The target, a sulfotransferase family protein: MIVSHRHRFIFFAVPRTGTHAIRAAFGPALGEDDWQQQSLTEVARSPVPDLARIGHGHISLRQARACLPAETRDYFKFAFVRNPYDRFVSACAMLNKRNPGYRGAETSFMKRALAFPRFRRRMLIRPQVEMLEESNGRIGMDFVGRFETLQASFADACRRIGVAAGELEHSNASAHRAYRTYYDDELLARITDLYRRDFDEFGYDVVASAKALSCV

The starting design, a 68-residue minibinder: DDDDDDDDDDEDDLDIQVFKLFGKVEKNKNADSKDRKLEAELEEAVIKDNEQEIKFLAAELKKELRSR

The site on the target combined a nonpolar patch, formed by Leu95, Phe109, Ala113 and Phe116, with many positively charged side chains. The binder's first helix laid Ile16, Phe19 and Phe22 against the patch, while its second helix contributed Val46 and paired Glu39 and Glu43 with target Arg112. An aspartate-rich tail at the binder's N terminus stretched toward target Arg16, Arg23 and Arg82.

All structures here were computed, and the effect of each substitution was judged from a prediction rather than measured.

## Candidate 1: Asp4Lys

Asp4, in the binder's acidic tail, lay against target His20. With lysine in its place, the modelled interaction was essentially unchanged, and the starting design remained the running best. The lysine only grazed His20. Elsewhere, binder Lys27 gained a hydrogen bond to the backbone of target Gly101, and binder Asp1 lost one to target Ser90. Tolerance of a charge reversal suggested that this particular acid contributed little.

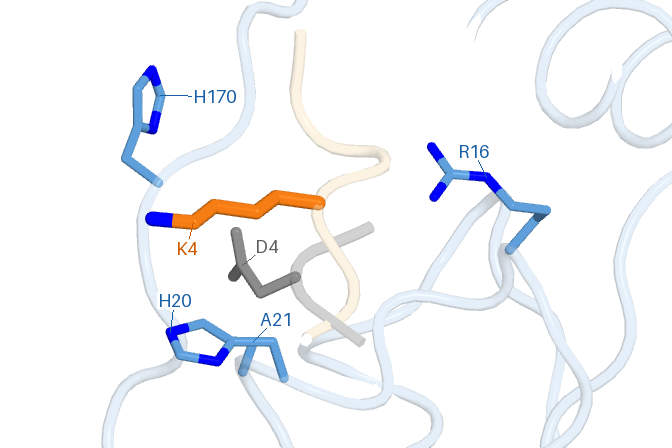
Asp4Lys is shown near target Arg16, His20, Ala21 and His170, with the old side chain in gray, the new one in orange and target residues in blue. Dashes in these pictures mark polar contacts in a single prediction; some don't hold up in repeat predictions, and the text doesn't count them.

## Candidate 2: Leu14Pro

Leu14, near the start of the binder's first helix, made only glancing contact with target Arg118. Proline weakened the modelled interaction and was not kept. The binder could no longer be placed reliably, so there were no new contacts to read. Proline lacks a backbone amide hydrogen and restricts backbone angles, so it may have disturbed the junction between tail and helix.

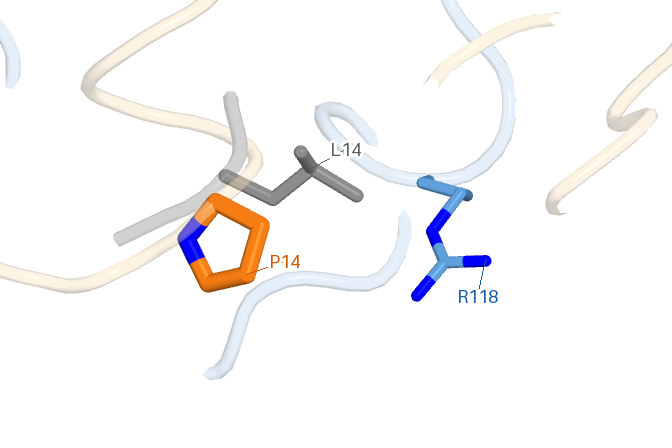
Leu14Pro is shown beside target Arg118.

## Candidate 3: Asp7Asn

In the tail, Asp7 hydrogen-bonded to target His58 and rested against both that residue and target Leu124. Its neutral counterpart, asparagine, left the modelled interaction about as strong, and the running best stood. Asn7 gave up those contacts and merely brushed target Ser39, while binder Asp9 lost its salt bridge to target Arg98. These tail contacts were apparently dispensable.

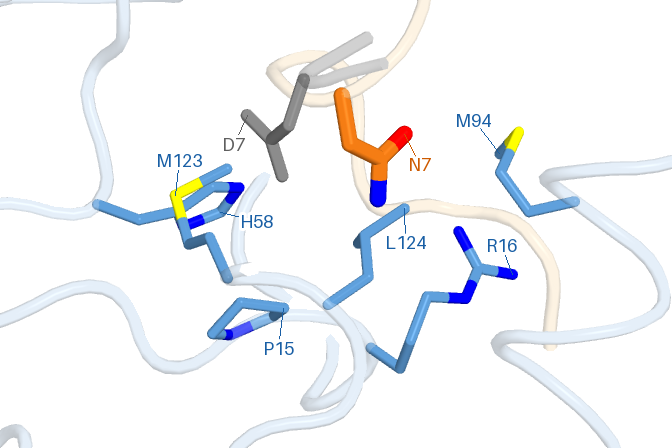
Asp7Asn is shown among target residues including Arg16, His58, Met94 and Leu124.

## Candidate 4: Glu43Leu

Glu43, on the binder's second helix, formed a salt bridge with target Arg112. The modelled interaction got weaker with leucine, so glutamate stayed. The prediction gave no dependable arrangement of the complex. A plausible reading was that leucine removed a charge pair without supplying enough contact to replace it.

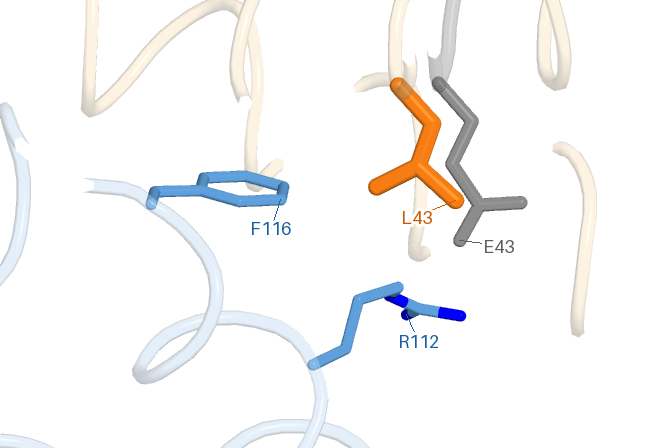
Glu43Leu is shown with target Arg112 and Phe116.

## Candidate 5: Phe22Trp

Phe22, on the first helix, sat against target Arg112 and Phe116. Tryptophan made the modelled interaction stronger, and this candidate became the running best. Trp22 contacted target Phe109, Arg112 and Ala113. Binder Asp15 and Ile54 now met target Phe116, although binder Asp9 no longer rested on target Lys97. The larger indole ring probably covered the nonpolar patch more fully, while still offering a flat face to the arginine.

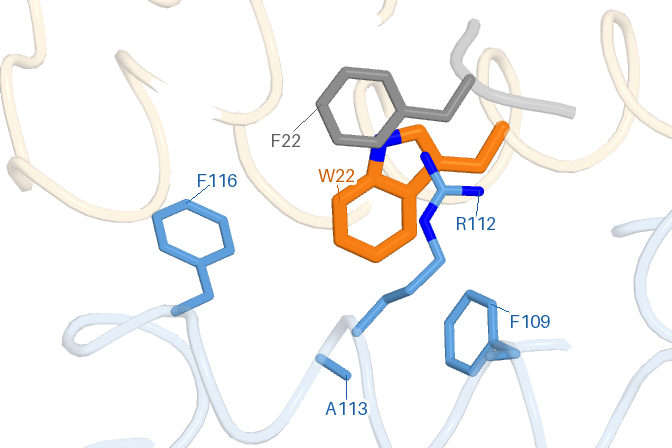
Phe22Trp is shown with target Phe109, Arg112, Ala113 and Phe116.

## Candidate 6: Val46Gly

On the second helix of the Trp22 design, Val46 leaned on target Phe116. Removing its side chain left the modelled interaction far weaker, and the candidate was set aside. No trustworthy placement of the binder emerged. Glycine both takes away nonpolar surface and makes a helix more flexible, and in this sequence either cost may have been too great.

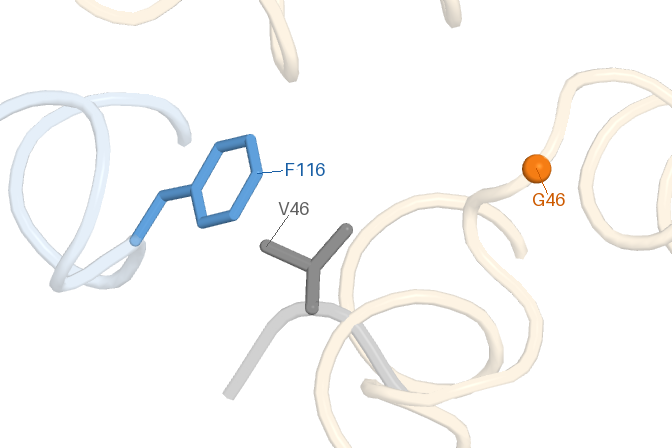
Val46Gly is shown beside target Phe116, with the variant laid onto the earlier design's pose.

## Candidate 7: Phe19His

The ring of binder Phe19 nestled against target Phe109 and Phe119, and its backbone hydrogen-bonded to target Asn99. With histidine, the modelled interaction became much weaker, so phenylalanine was retained. The complex was too uncertain for contacts to be assigned. Histidine is aromatic but smaller and more polar, which probably made it a poor partner for these hydrophobic rings.

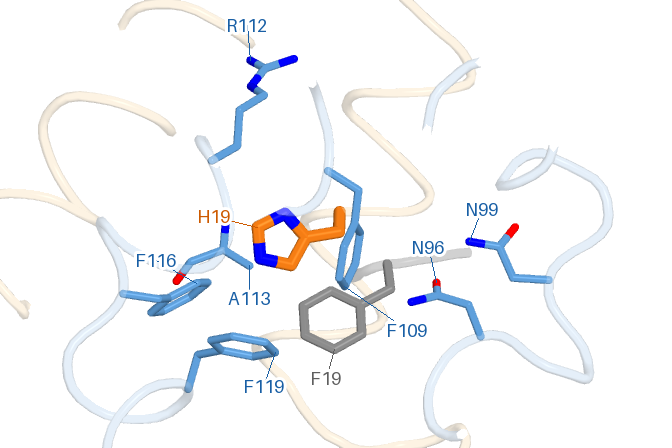
Phe19His is shown among target residues including Asn99, Phe109, Phe116 and Phe119.

## Candidate 8: Asp2Glu

In the running best, binder Asp2 touched target Gly18 and His20 and hydrogen-bonded to the target backbone at His20 and Ala21. Lengthening it to glutamate made no appreciable difference to the modelled interaction, and the substitution was not adopted. Glu2 lay against target His170 instead. Binder Asp3 gained a salt bridge to target Arg82, and binder Asp9 regained contact with target Lys97. The tail seemed able to exchange one set of partners for another.

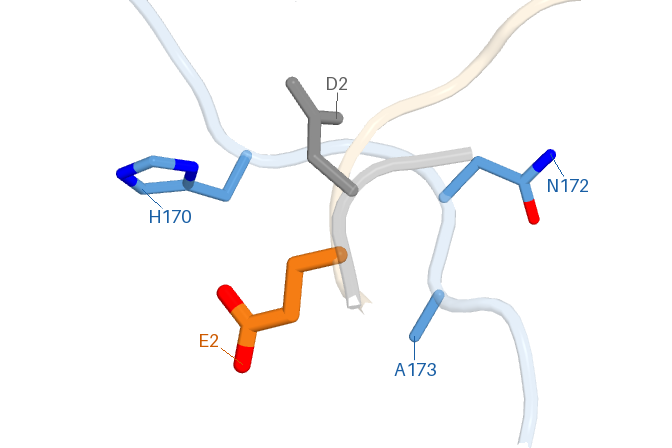
Asp2Glu is shown near target His170, Asn172 and Ala173, with the old binder laid onto the new pose.

## Candidate 9: Phe19Lys

Lysine replaced binder Phe19, the residue that touched target Phe109 and Phe119 and made a backbone hydrogen bond to target Asn99. The modelled interaction weakened sharply, leaving the Trp22 design as the running best. Again the binder had no reliable position. Burying a charge among nonpolar groups is costly, and together with the histidine result this suggested a need for a large hydrophobic side chain here.

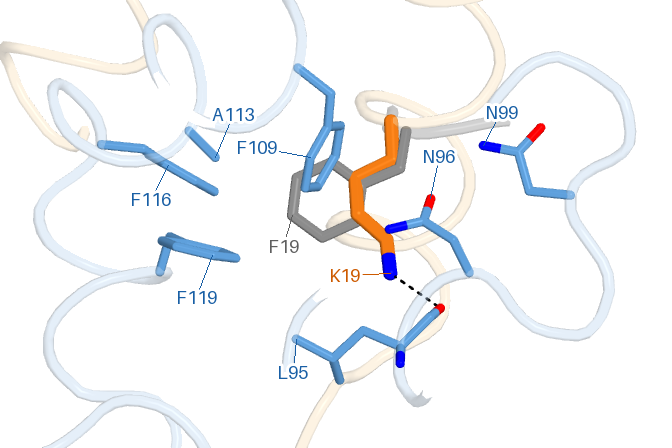
Phe19Lys is shown among target residues including Leu95, Asn99, Phe109 and Phe119.

## Candidate 10: Ile47Lys

Ile47, toward the end of the second helix, only skimmed target Ala115 and Pro117. The modelled interaction got stronger with lysine, and Phe22Trp + Ile47Lys was carried forward. Lys47 settled against Ala115, and binder Asp49 gained a salt bridge with target Arg118. The lysine made no salt bridge to the target itself, so the benefit may have come from its long, flexible chain fitting this edge of the site and letting the nearby loop adjust.

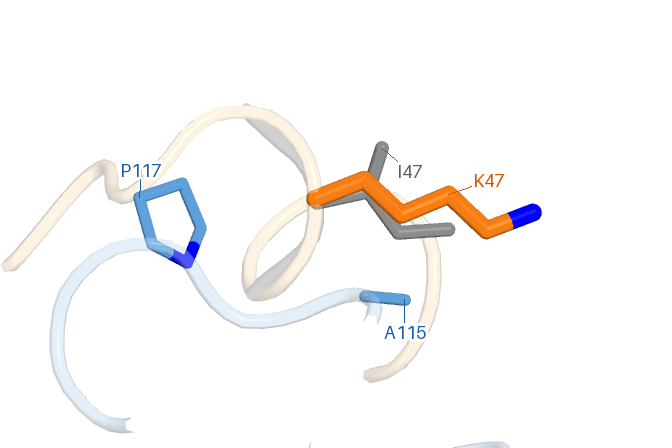
Ile47Lys is shown with target Ala115 and Pro117.

## Candidate 11: Leu14Ile

Binder Leu14 now rested against target Arg118. Its isomer isoleucine gave a weaker modelled interaction and was dropped. Ile14 scarcely reached Arg118. Although binder Asp15 and Asp49 gained contacts with that arginine, binder Asp15 and Ile16 lost packing against target Arg122, as did binder Val18 against target Phe116. Isoleucine branches closer to the backbone than leucine, which may have shifted how the start of the helix sat.

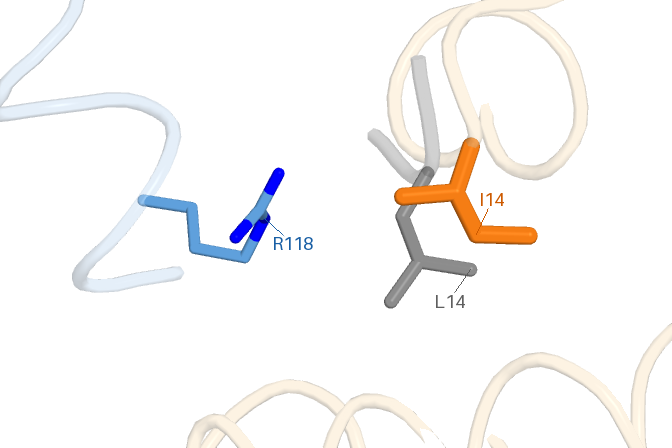
Leu14Ile is shown beside target Arg118.

## Candidate 12: Val46Gly

Binder Val46, still in contact with target Phe116, was again changed to glycine, now with Lys47 beside it. This time the modelled interaction became stronger, and the substitution joined the running best. Gly46 lightly touched target Ala115, Phe116 and Pro117, while binder Phe19 gained contacts with target Leu95 and Asn96. Binder Asp15 traded packing against target Phe116 and Arg118 for a salt bridge with Arg118, and binder Asp4 lost its bridge to target Arg23.

Only Ile47Lys distinguished this sequence from candidate 6, so the effect of glycine depended on its neighbour. Perhaps with Lys47 supporting this edge, removing valine let the helices settle differently, but the contacts did not establish the cause.

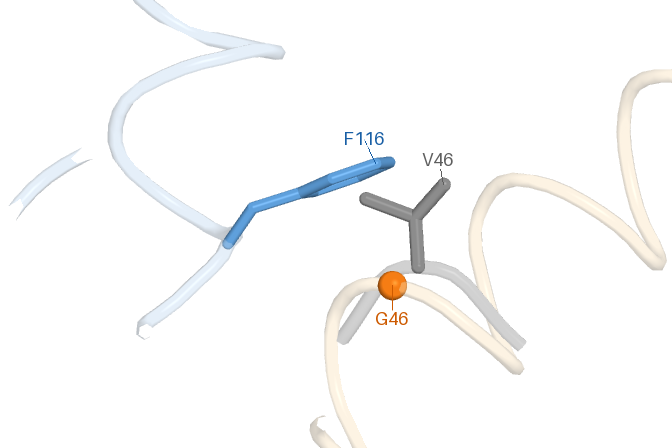
Val46Gly is shown next to target Phe116.

## Candidate 13: Asp2Glu

In the new running best, binder Asp2 formed salt bridges with target Arg16 and Arg82. The modelled interaction held steady with glutamate, and aspartate was kept. Glu2 made only slight contact with Arg16, while binder Asp3 came to lie against target Gly18. Losing these bridges at no evident cost fitted the picture of a mobile tail.

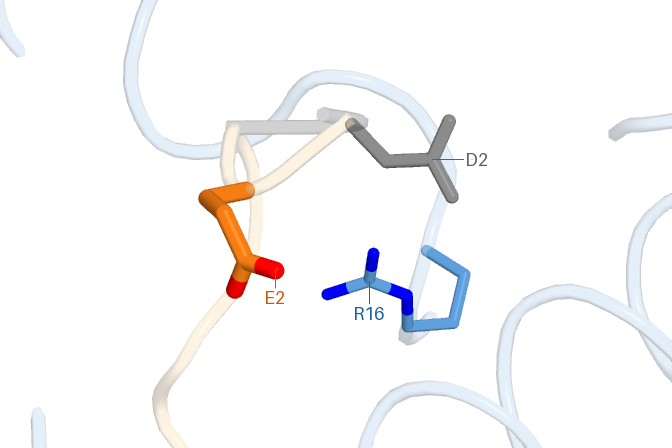
Asp2Glu is shown near target Arg16, with the old binder laid onto the new pose.

## Candidate 14: Asp7Glu

Binder Asp7 by now lay against target Met94. Glutamate neither strengthened nor weakened the modelled interaction noticeably, so the running best was unchanged. Glu7 found no consistent partner. Binder Asp3 gained contact with target Arg16 and binder Asp4 with target His20 and Arg23, while binder Lys20 lost contact with target Arg98. As with asparagine, the exact side chain at position 7 appeared to matter little.

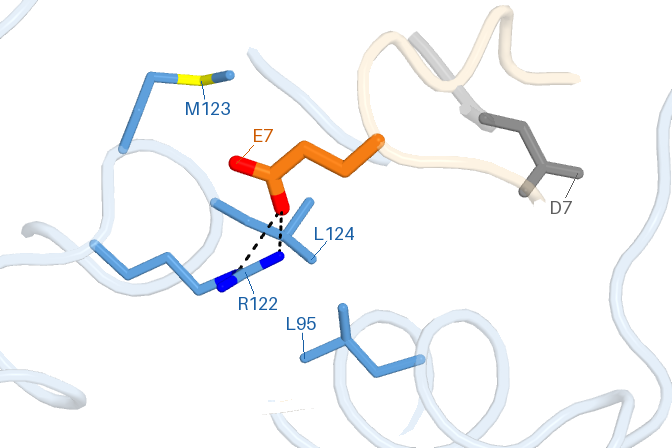
Asp7Glu is shown with target Leu95, Arg122, Met123 and Leu124, with the old binder laid onto the new pose.

## Candidate 15: Glu43Phe

Phenylalanine took the place of binder Glu43, which still formed its salt bridge with target Arg112. The modelled interaction stayed about level, and the substitution was not carried forward. Phe43 lay against target Arg112, Ala115 and Phe116. Among other shifts, binder Phe19 lost its contacts with target Leu95 and Asn96. The ring's new packing may have offset the lost charge pair in a way leucine could not, although the two were tested in different sequence backgrounds.

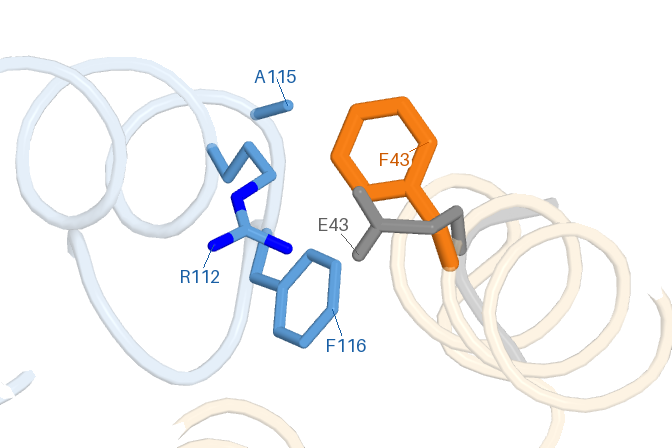
Glu43Phe is shown with target Arg112, Ala115 and Phe116.

## Candidate 16: Trp22Leu

Binder Trp22 spanned target Phe109, Arg112, Ala113 and Phe116. Shrinking it to leucine weakened the modelled interaction, so tryptophan remained. Leu22 reached only Arg112, through packing and a backbone hydrogen bond. Binder Phe19 gained target Phe116 but lost Leu95 and Asn96, and binder Leu14 lost target Arg118. New polar contacts from binder Glu26 to target Ser108 and Arg112 apparently could not make up for the broad aromatic surface.

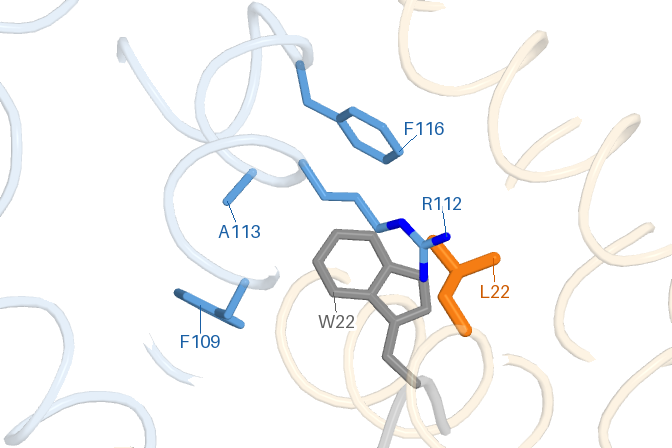
Trp22Leu is shown with target Phe109, Arg112, Ala113 and Phe116.

## The final design and what the target wants

The best design overall was candidate 12, Phe22Trp + Val46Gly + Ile47Lys, whose modelled interaction was far stronger than that of the starting design.

Its sequence: DDDDDDDDDDEDDLDIQVFKLWGKVEKNKNADSKDRKLEAELEEAGKKDNEQEIKFLAAELKKELRSR

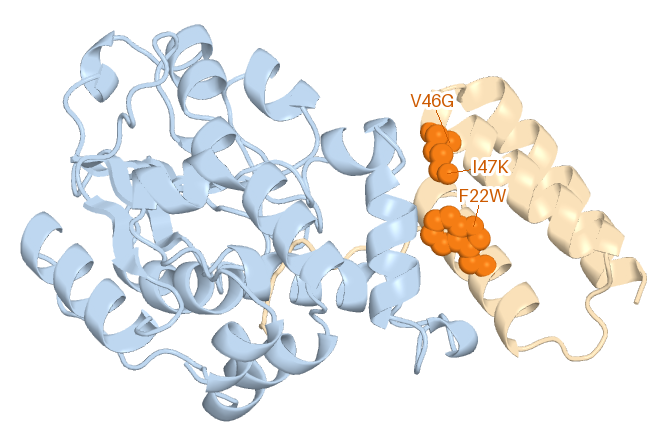
The whole final complex is shown with the target in pale blue, the binder in pale orange and the side chains that differ from the start as orange spheres.

The predictions favored large aromatic side chains on the binder's first helix, covering the target patch around Phe109, Ala113, Phe116 and Phe119. At binder position 19, phenylalanine did far better than polar histidine or charged lysine. At position 22, tryptophan outperformed the smaller phenylalanine and leucine. At position 14, beside target Arg118, leucine was preferred, with proline and isoleucine best avoided.

Around this core, the favored design paired acids with the target's arginines: binder Asp13 and Asp15 with Arg122, binder Glu39 and Glu43 with Arg112, and binder Asp49 with Arg121. Of these, only position 43 was varied, and it accepted phenylalanine in one background but not leucine in another. Lysine was favored at binder position 47, and glycine at 46 helped only alongside it; next to Ile47, glycine was strongly disfavored. Single substitutions at tail positions 2, 4 and 7 changed little, so the predictions pointed to the two helices as the place to refine a binder, with the aromatic core kept intact.